Biochemist: The target is a rhodanese-like domain-containing protein from Shewanella, or possibly one domain of it: MQTMPAVEVELASKAQCREWVCQKCQILDVRGEAEFAADHYPGALNIPLDRLADWARQQNCKAPLVLYCGKGIRAQMGINQLRDLGFTQLANGGSLAQLKETLG

The starting binder is this nanobody: QVQLVESGGGLVQAGGSLRLSCVVSGSSFSNTAYGWYRQAPGKQRELVAAIDSSGSTFYVDSVKGRFTISKDNAKKTVYLQMNSLKPEDTADYFCNLDSEEDDDLDVWGQGTQVTVSS

Where do they meet?

Structural biologist: Mainly at the target's Gly70–Lys71 loop and the helix that follows, with Ile73, Arg74, Gln76, Met77 and Asn80. The nanobody's CDR3 makes polar contacts around the loop, while CDR2 and the framework lie against the helix. Numbering is sequential along each chain, not an antibody scheme. All structures and binding effects here are computed, not measured.

Biochemist: What does Asp106→Glu in CDR3 do?

Structural biologist: Predicted binding is essentially unchanged. The pose shifts, but neither acid holds a steady contact with the target. The starting sequence remains the working design.

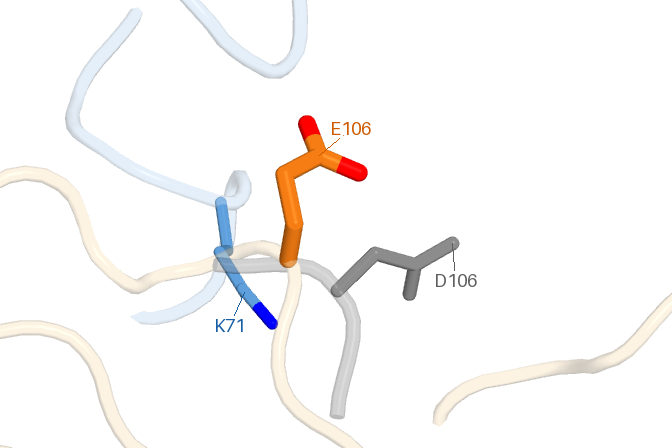
Asp106→Glu near target Lys71, with the old side chain gray, the new one orange and target residues blue. Only one of the repeated predictions is pictured each time, with dashes for its possible hydrogen bonds; the discussion ignores those that don't recur across predictions.

Biochemist: And Ala50→Met with Asp52→Asn, in CDR2?

Structural biologist: Predicted affinity falls sharply. Both original residues rest against target Met77, and the mutant has no reliable pose. Methionine may crowd that spot, but the two mutations can't be separated.

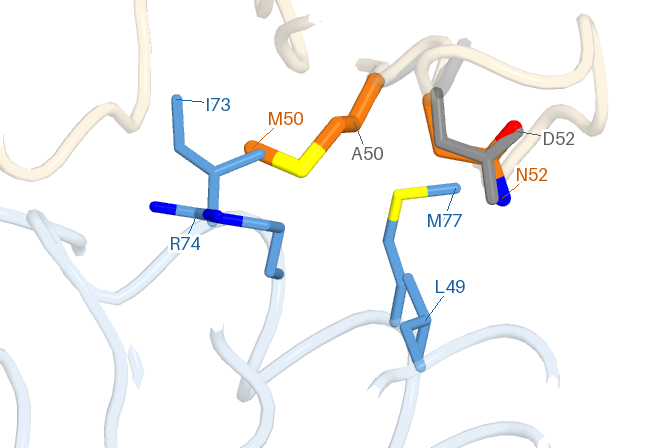
Ala50→Met and Asp52→Asn on the earlier pose, with target Leu49, Ile73, Arg74 and Met77.

Biochemist: What about Gly35→Leu in CDR1 with Leu105→Glu in CDR3?

Structural biologist: The pair is computed to be strongly unfavorable. Gly35 grazes target Ile73, and the Leu105 backbone hydrogen-bonds to target Lys71. The mutant can't be placed with confidence, and either mutation could be responsible.

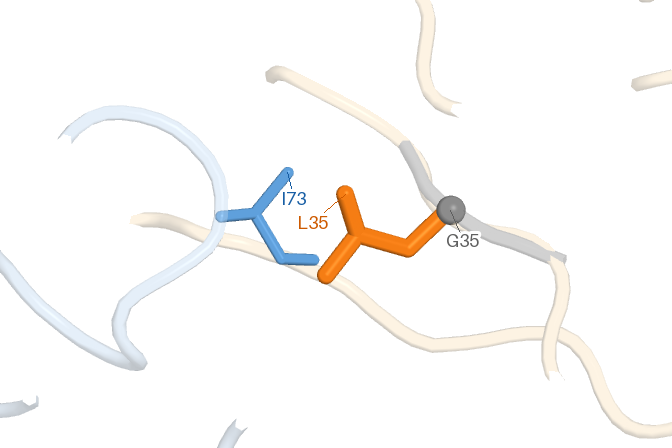
Gly35→Leu on the earlier pose, beside target Ile73.

Biochemist: Ala50→Thr alone?

Structural biologist: Predicted binding is reduced. Alanine's methyl group lies against target Met77, and with threonine the pose becomes uncertain. The space probably suits a small side chain.

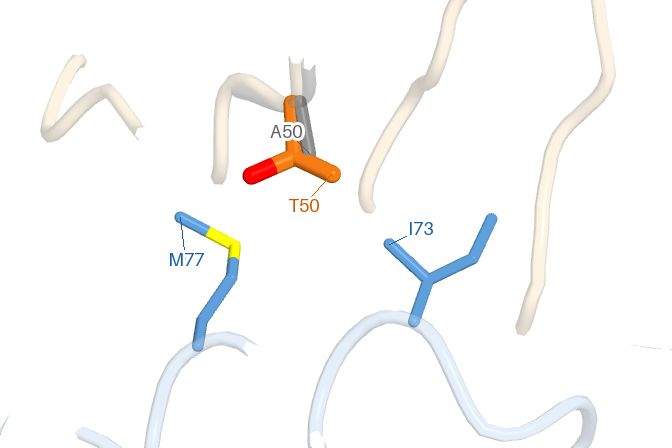
Ala50→Thr on the earlier pose, with target Ile73 and Met77.

Biochemist: How does Ala33→His in CDR1 fare?

Structural biologist: Predicted affinity decreases. Alanine just reaches target Ile73 and Arg74, and the mutant finds no dependable pose, perhaps because a ring needs more room.

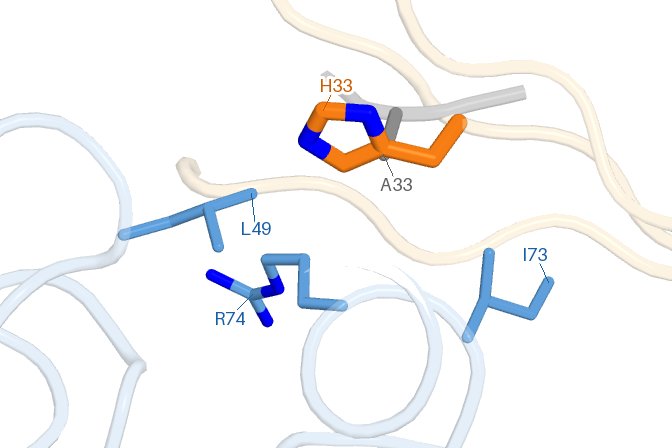
Ala33→His with target Leu49, Ile73 and Arg74.

Biochemist: And Asp98→Trp in CDR3?

Structural biologist: Predicted binding is greatly reduced. Asp98 hydrogen-bonds to the backbone of target Gly70, Lys71, Ile73 and Arg74, and forms a salt bridge with that arginine. A carboxylate suits the exposed backbone NH groups where a helix begins. Tryptophan can't replace it, which likely explains why no clear pose remains.

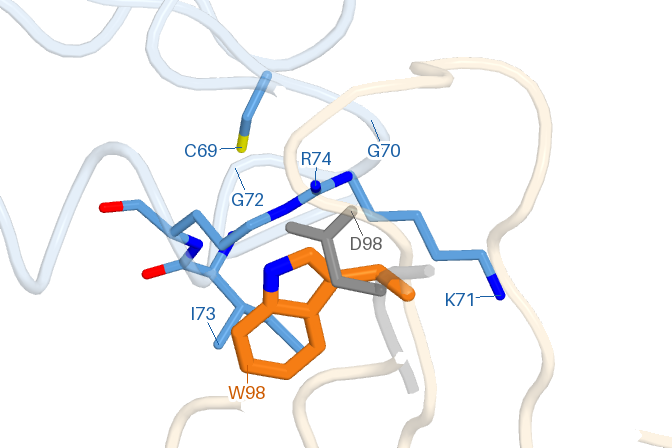
Asp98→Trp on the earlier pose, with target Cys69 through Arg74.

Biochemist: What happens with Asp52→Leu?

Structural biologist: Predicted affinity falls steeply. Aspartate sits against target Met77, and the mutant has no trustworthy placement. Leucine would seem a natural partner for methionine, so the contacts don't explain this.

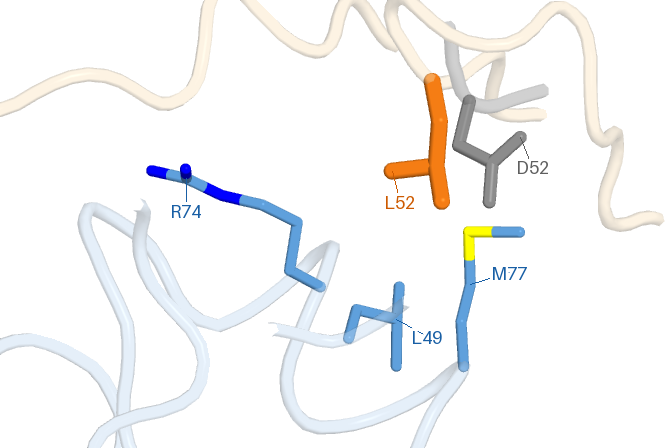
Asp52→Leu with target Leu49, Arg74 and Met77.

Biochemist: Asp102→Leu, in CDR3?

Structural biologist: Predicted binding stays about the same. Aspartate only brushes target Lys71 and leucine makes no lasting contact, so little seems at stake. The working design is still the starting sequence.

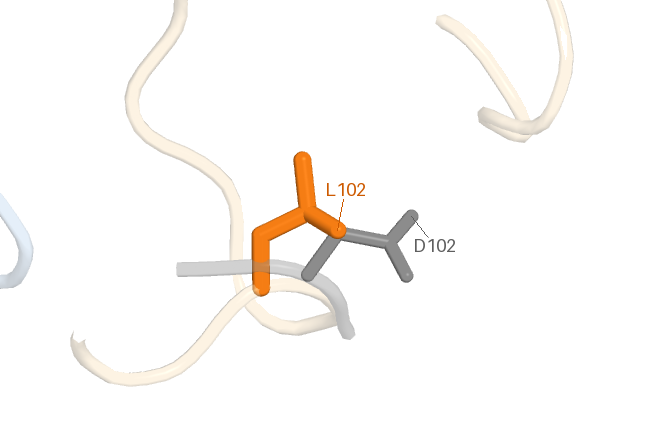
Asp102→Leu, with no target residue close enough to draw.

Biochemist: What of Ile51→Thr in CDR2 with Asn96→Phe in CDR3?

Structural biologist: Together they are computed to be highly unfavorable. Ile51 skims target Met77, Asn96 hydrogen-bonds to target Lys71, and the mutant's pose is unresolved. A phenyl ring can't make that bond, though the threonine may also contribute.

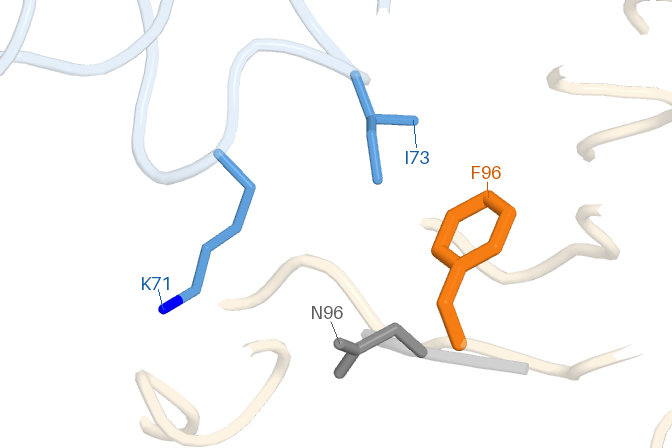
Asn96→Phe with target Lys71 and Ile73.

Biochemist: And Ser56→Leu in CDR2?

Structural biologist: Predicted affinity rises sharply. Serine hardly reaches target Met77, whereas leucine packs against both Leu49 and Met77, plausibly burying a hydrophobic patch. The pose also shifts: binder Ala33 now meets target Arg74, binder Phe58 meets target Met77, and binder Asp98 meets target Cys69. Binder Leu97 loses its backbone hydrogen bond to target Lys71. This mutant becomes the working design.

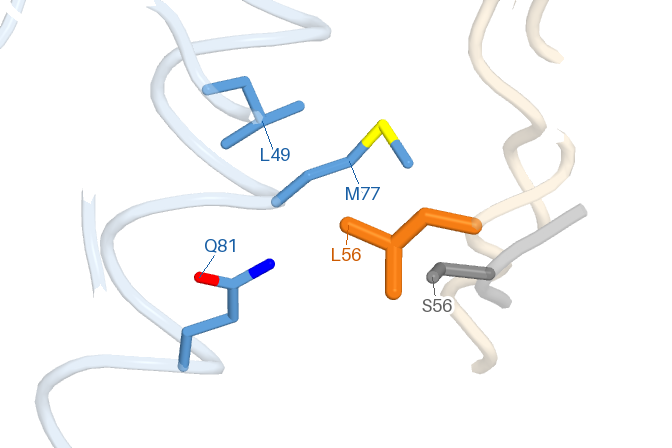
Ser56→Leu with target Leu49, Met77 and Gln81.

Biochemist: What does Glu101→Asp in CDR3 do?

Structural biologist: Predicted binding is improved. Glutamate has no steady partner, but aspartate forms a salt bridge with target Lys71, and binder Asn96 gains packing against the same lysine. Since the charge is the same, the shorter side chain presumably positions it better. Asp101 joins Leu56 in the working design.

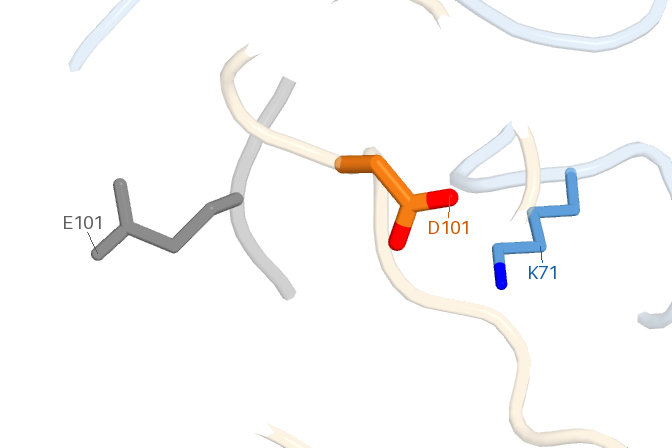
Glu101→Asp beside target Lys71, with the old binder laid onto the new pose.

Biochemist: Ala33→Leu?

Structural biologist: There is a large decrease in predicted affinity. Alanine now sits against target Arg74, and leucine leaves the pose in doubt. Taken with histidine, this suggests a limit on size.

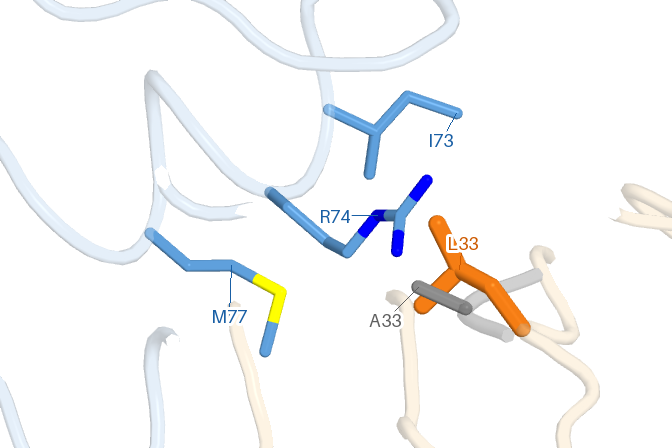
Ala33→Leu with target Ile73, Arg74 and Met77.

Biochemist: How about Asp52→Phe in CDR2 with Glu100→Ser in CDR3?

Structural biologist: Predicted affinity increases. Asp52 contacts target Leu49 and Met77; phenylalanine keeps both and extends to Asp50 and Arg74. Glu100 only grazes target Gly70 and Leu96, whereas serine hydrogen-bonds to target Arg31 and Glu35 and rests against the latter. A neutral hydroxyl probably suits that acidic neighbor better than another carboxylate. Meanwhile, binder Ala33 loses its packing with target Arg74, and binder Asp98 its hydrogen bond to target Gly70.

Both mutations enter the working design, and neither can take sole credit. Given the earlier leucine result at 52, hydrophobicity alone is no explanation; the flat ring or the presence of binder Leu56 may matter.

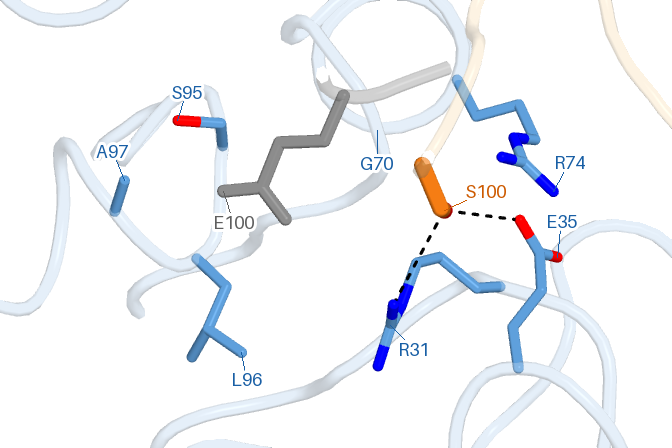
Glu100→Ser with target residues including Arg31, Glu35, Gly70 and Leu96.

Biochemist: And Ser99→Val in CDR3?

Structural biologist: It is computed to be very unfavorable. Serine lightly touches target Gly70 and Lys71, and the mutant has no convincing pose. Such faint contacts don't account for the result, though serine might support the shape of CDR3.

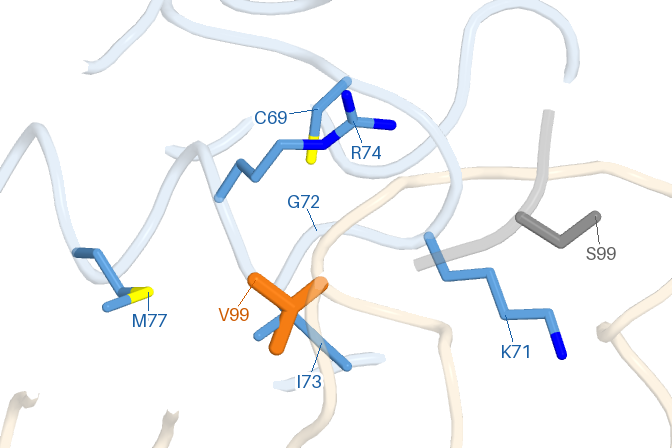
Ser99→Val on the earlier pose, with target Cys69, Lys71 through Arg74, and Met77.

Biochemist: Leu56→Phe together with Ser99→Ala?

Structural biologist: Predicted binding is much reduced. Leu56 fits against target Leu49, Met77 and Gln81, while Ser99 skims the target loop. The mutant can't be reliably positioned. The ring may be too bulky, or losing serine may be enough, as valine suggests.

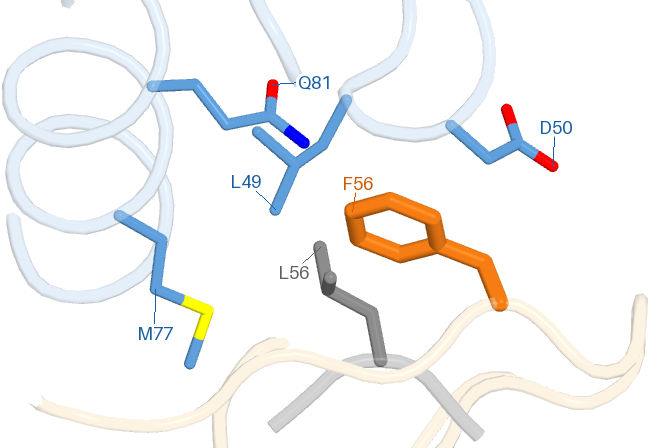
Leu56→Phe with target Leu49, Asp50, Met77 and Gln81.

Biochemist: What about Asp98→Ala?

Structural biologist: Predicted affinity falls a long way. Asp98 now hydrogen-bonds to the target backbone from Lys71 through Arg74 and keeps its salt bridge. Alanine gives no settled pose. With both a small and a large replacement unfavorable, the carboxylate itself appears to matter.

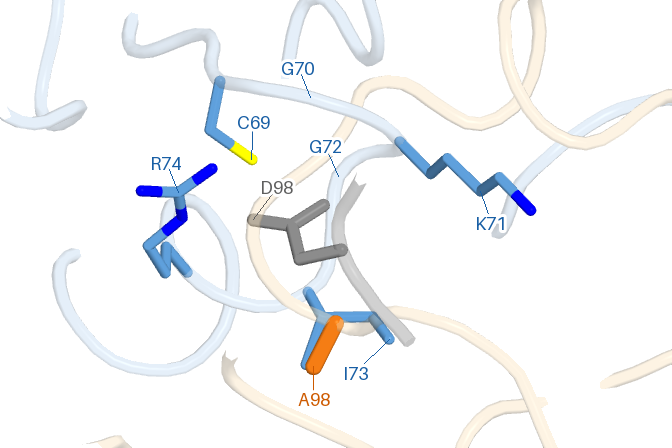
Asp98→Ala on the earlier pose, with target Cys69 through Arg74.

Biochemist: Tyr34→Phe, in CDR1?

Structural biologist: Removing that hydroxyl is computed to be strongly unfavorable. Either ring only brushes target Ile73, and elsewhere binder Ser100 loses its packing against target Glu35. The contacts don't explain so large an effect.

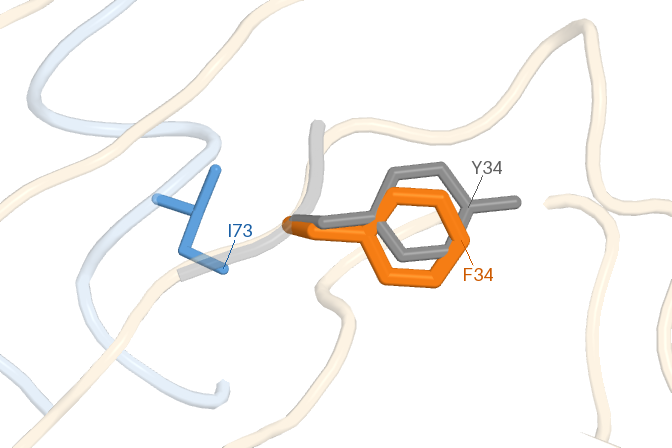
Tyr34→Phe beside target Ile73, with the old binder laid onto the new pose.

Biochemist: And Gly35→Leu by itself?

Structural biologist: Predicted affinity decreases greatly. Glycine lies just within reach of target Ile73, and with leucine the placement is uncertain, possibly for lack of room. So in this background the mutation is damaging without Leu105→Glu.

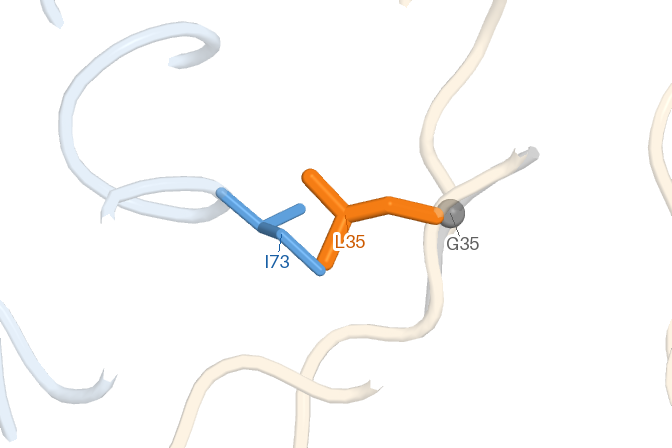
Gly35→Leu on the earlier pose, next to target Ile73.

Biochemist: Which design comes out best overall?

Structural biologist: The one carrying Asp52→Phe, Ser56→Leu, Glu100→Ser and Glu101→Asp. Its predicted binding is greatly improved over the start, and its interface is modelled with confidence.

Its sequence is: QVQLVESGGGLVQAGGSLRLSCVVSGSSFSNTAYGWYRQAPGKQRELVAAIFSSGLTFYVDSVKGRFTISKDNAKKTVYLQMNSLKPEDTADYFCNLDSSDDDDLDVWGQGTQVTVSS

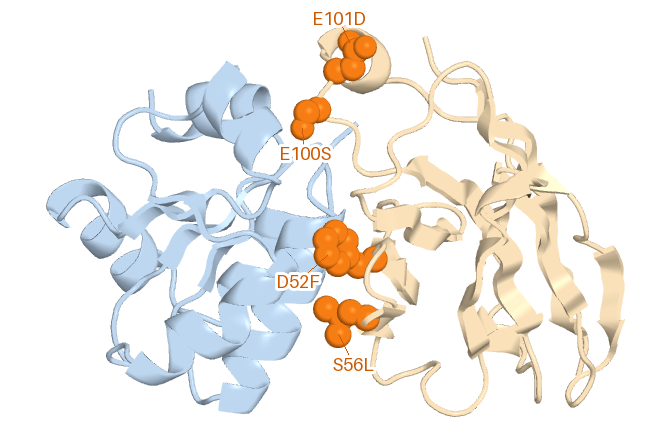
The whole final complex, target pale blue and binder pale orange, with side chains that differ from the start as orange spheres.

Biochemist: So what does this target want from a binder?

Structural biologist: The predictions favor a polar anchor beside a hydrophobic patch. The anchor is binder Asp98, which engages the start of the target helix and Arg74. Around it, binder Asn96 and the Asp104 backbone hydrogen-bond to target Lys71, and a small, neutral Ser100 bonds to target Arg31 and Glu35. Aspartate is favored over glutamate at binder position 101, although its salt bridge isn't among the final contacts.

Over the target's Leu49 and Met77, the predictions favor binder Leu56 and, at least when paired with Ser100, Phe52. The binder's Tyr37, Leu47 and Phe58 cover more of the helix, though no mutant tests them.

They also favor keeping binder Ala33, Gly35 and Ala50 small, and retaining Tyr34 and Ser99 despite their slight contacts. The changes to avoid are added bulk at those small positions, leucine at 52 on its own, and loss of the Asp98 carboxylate.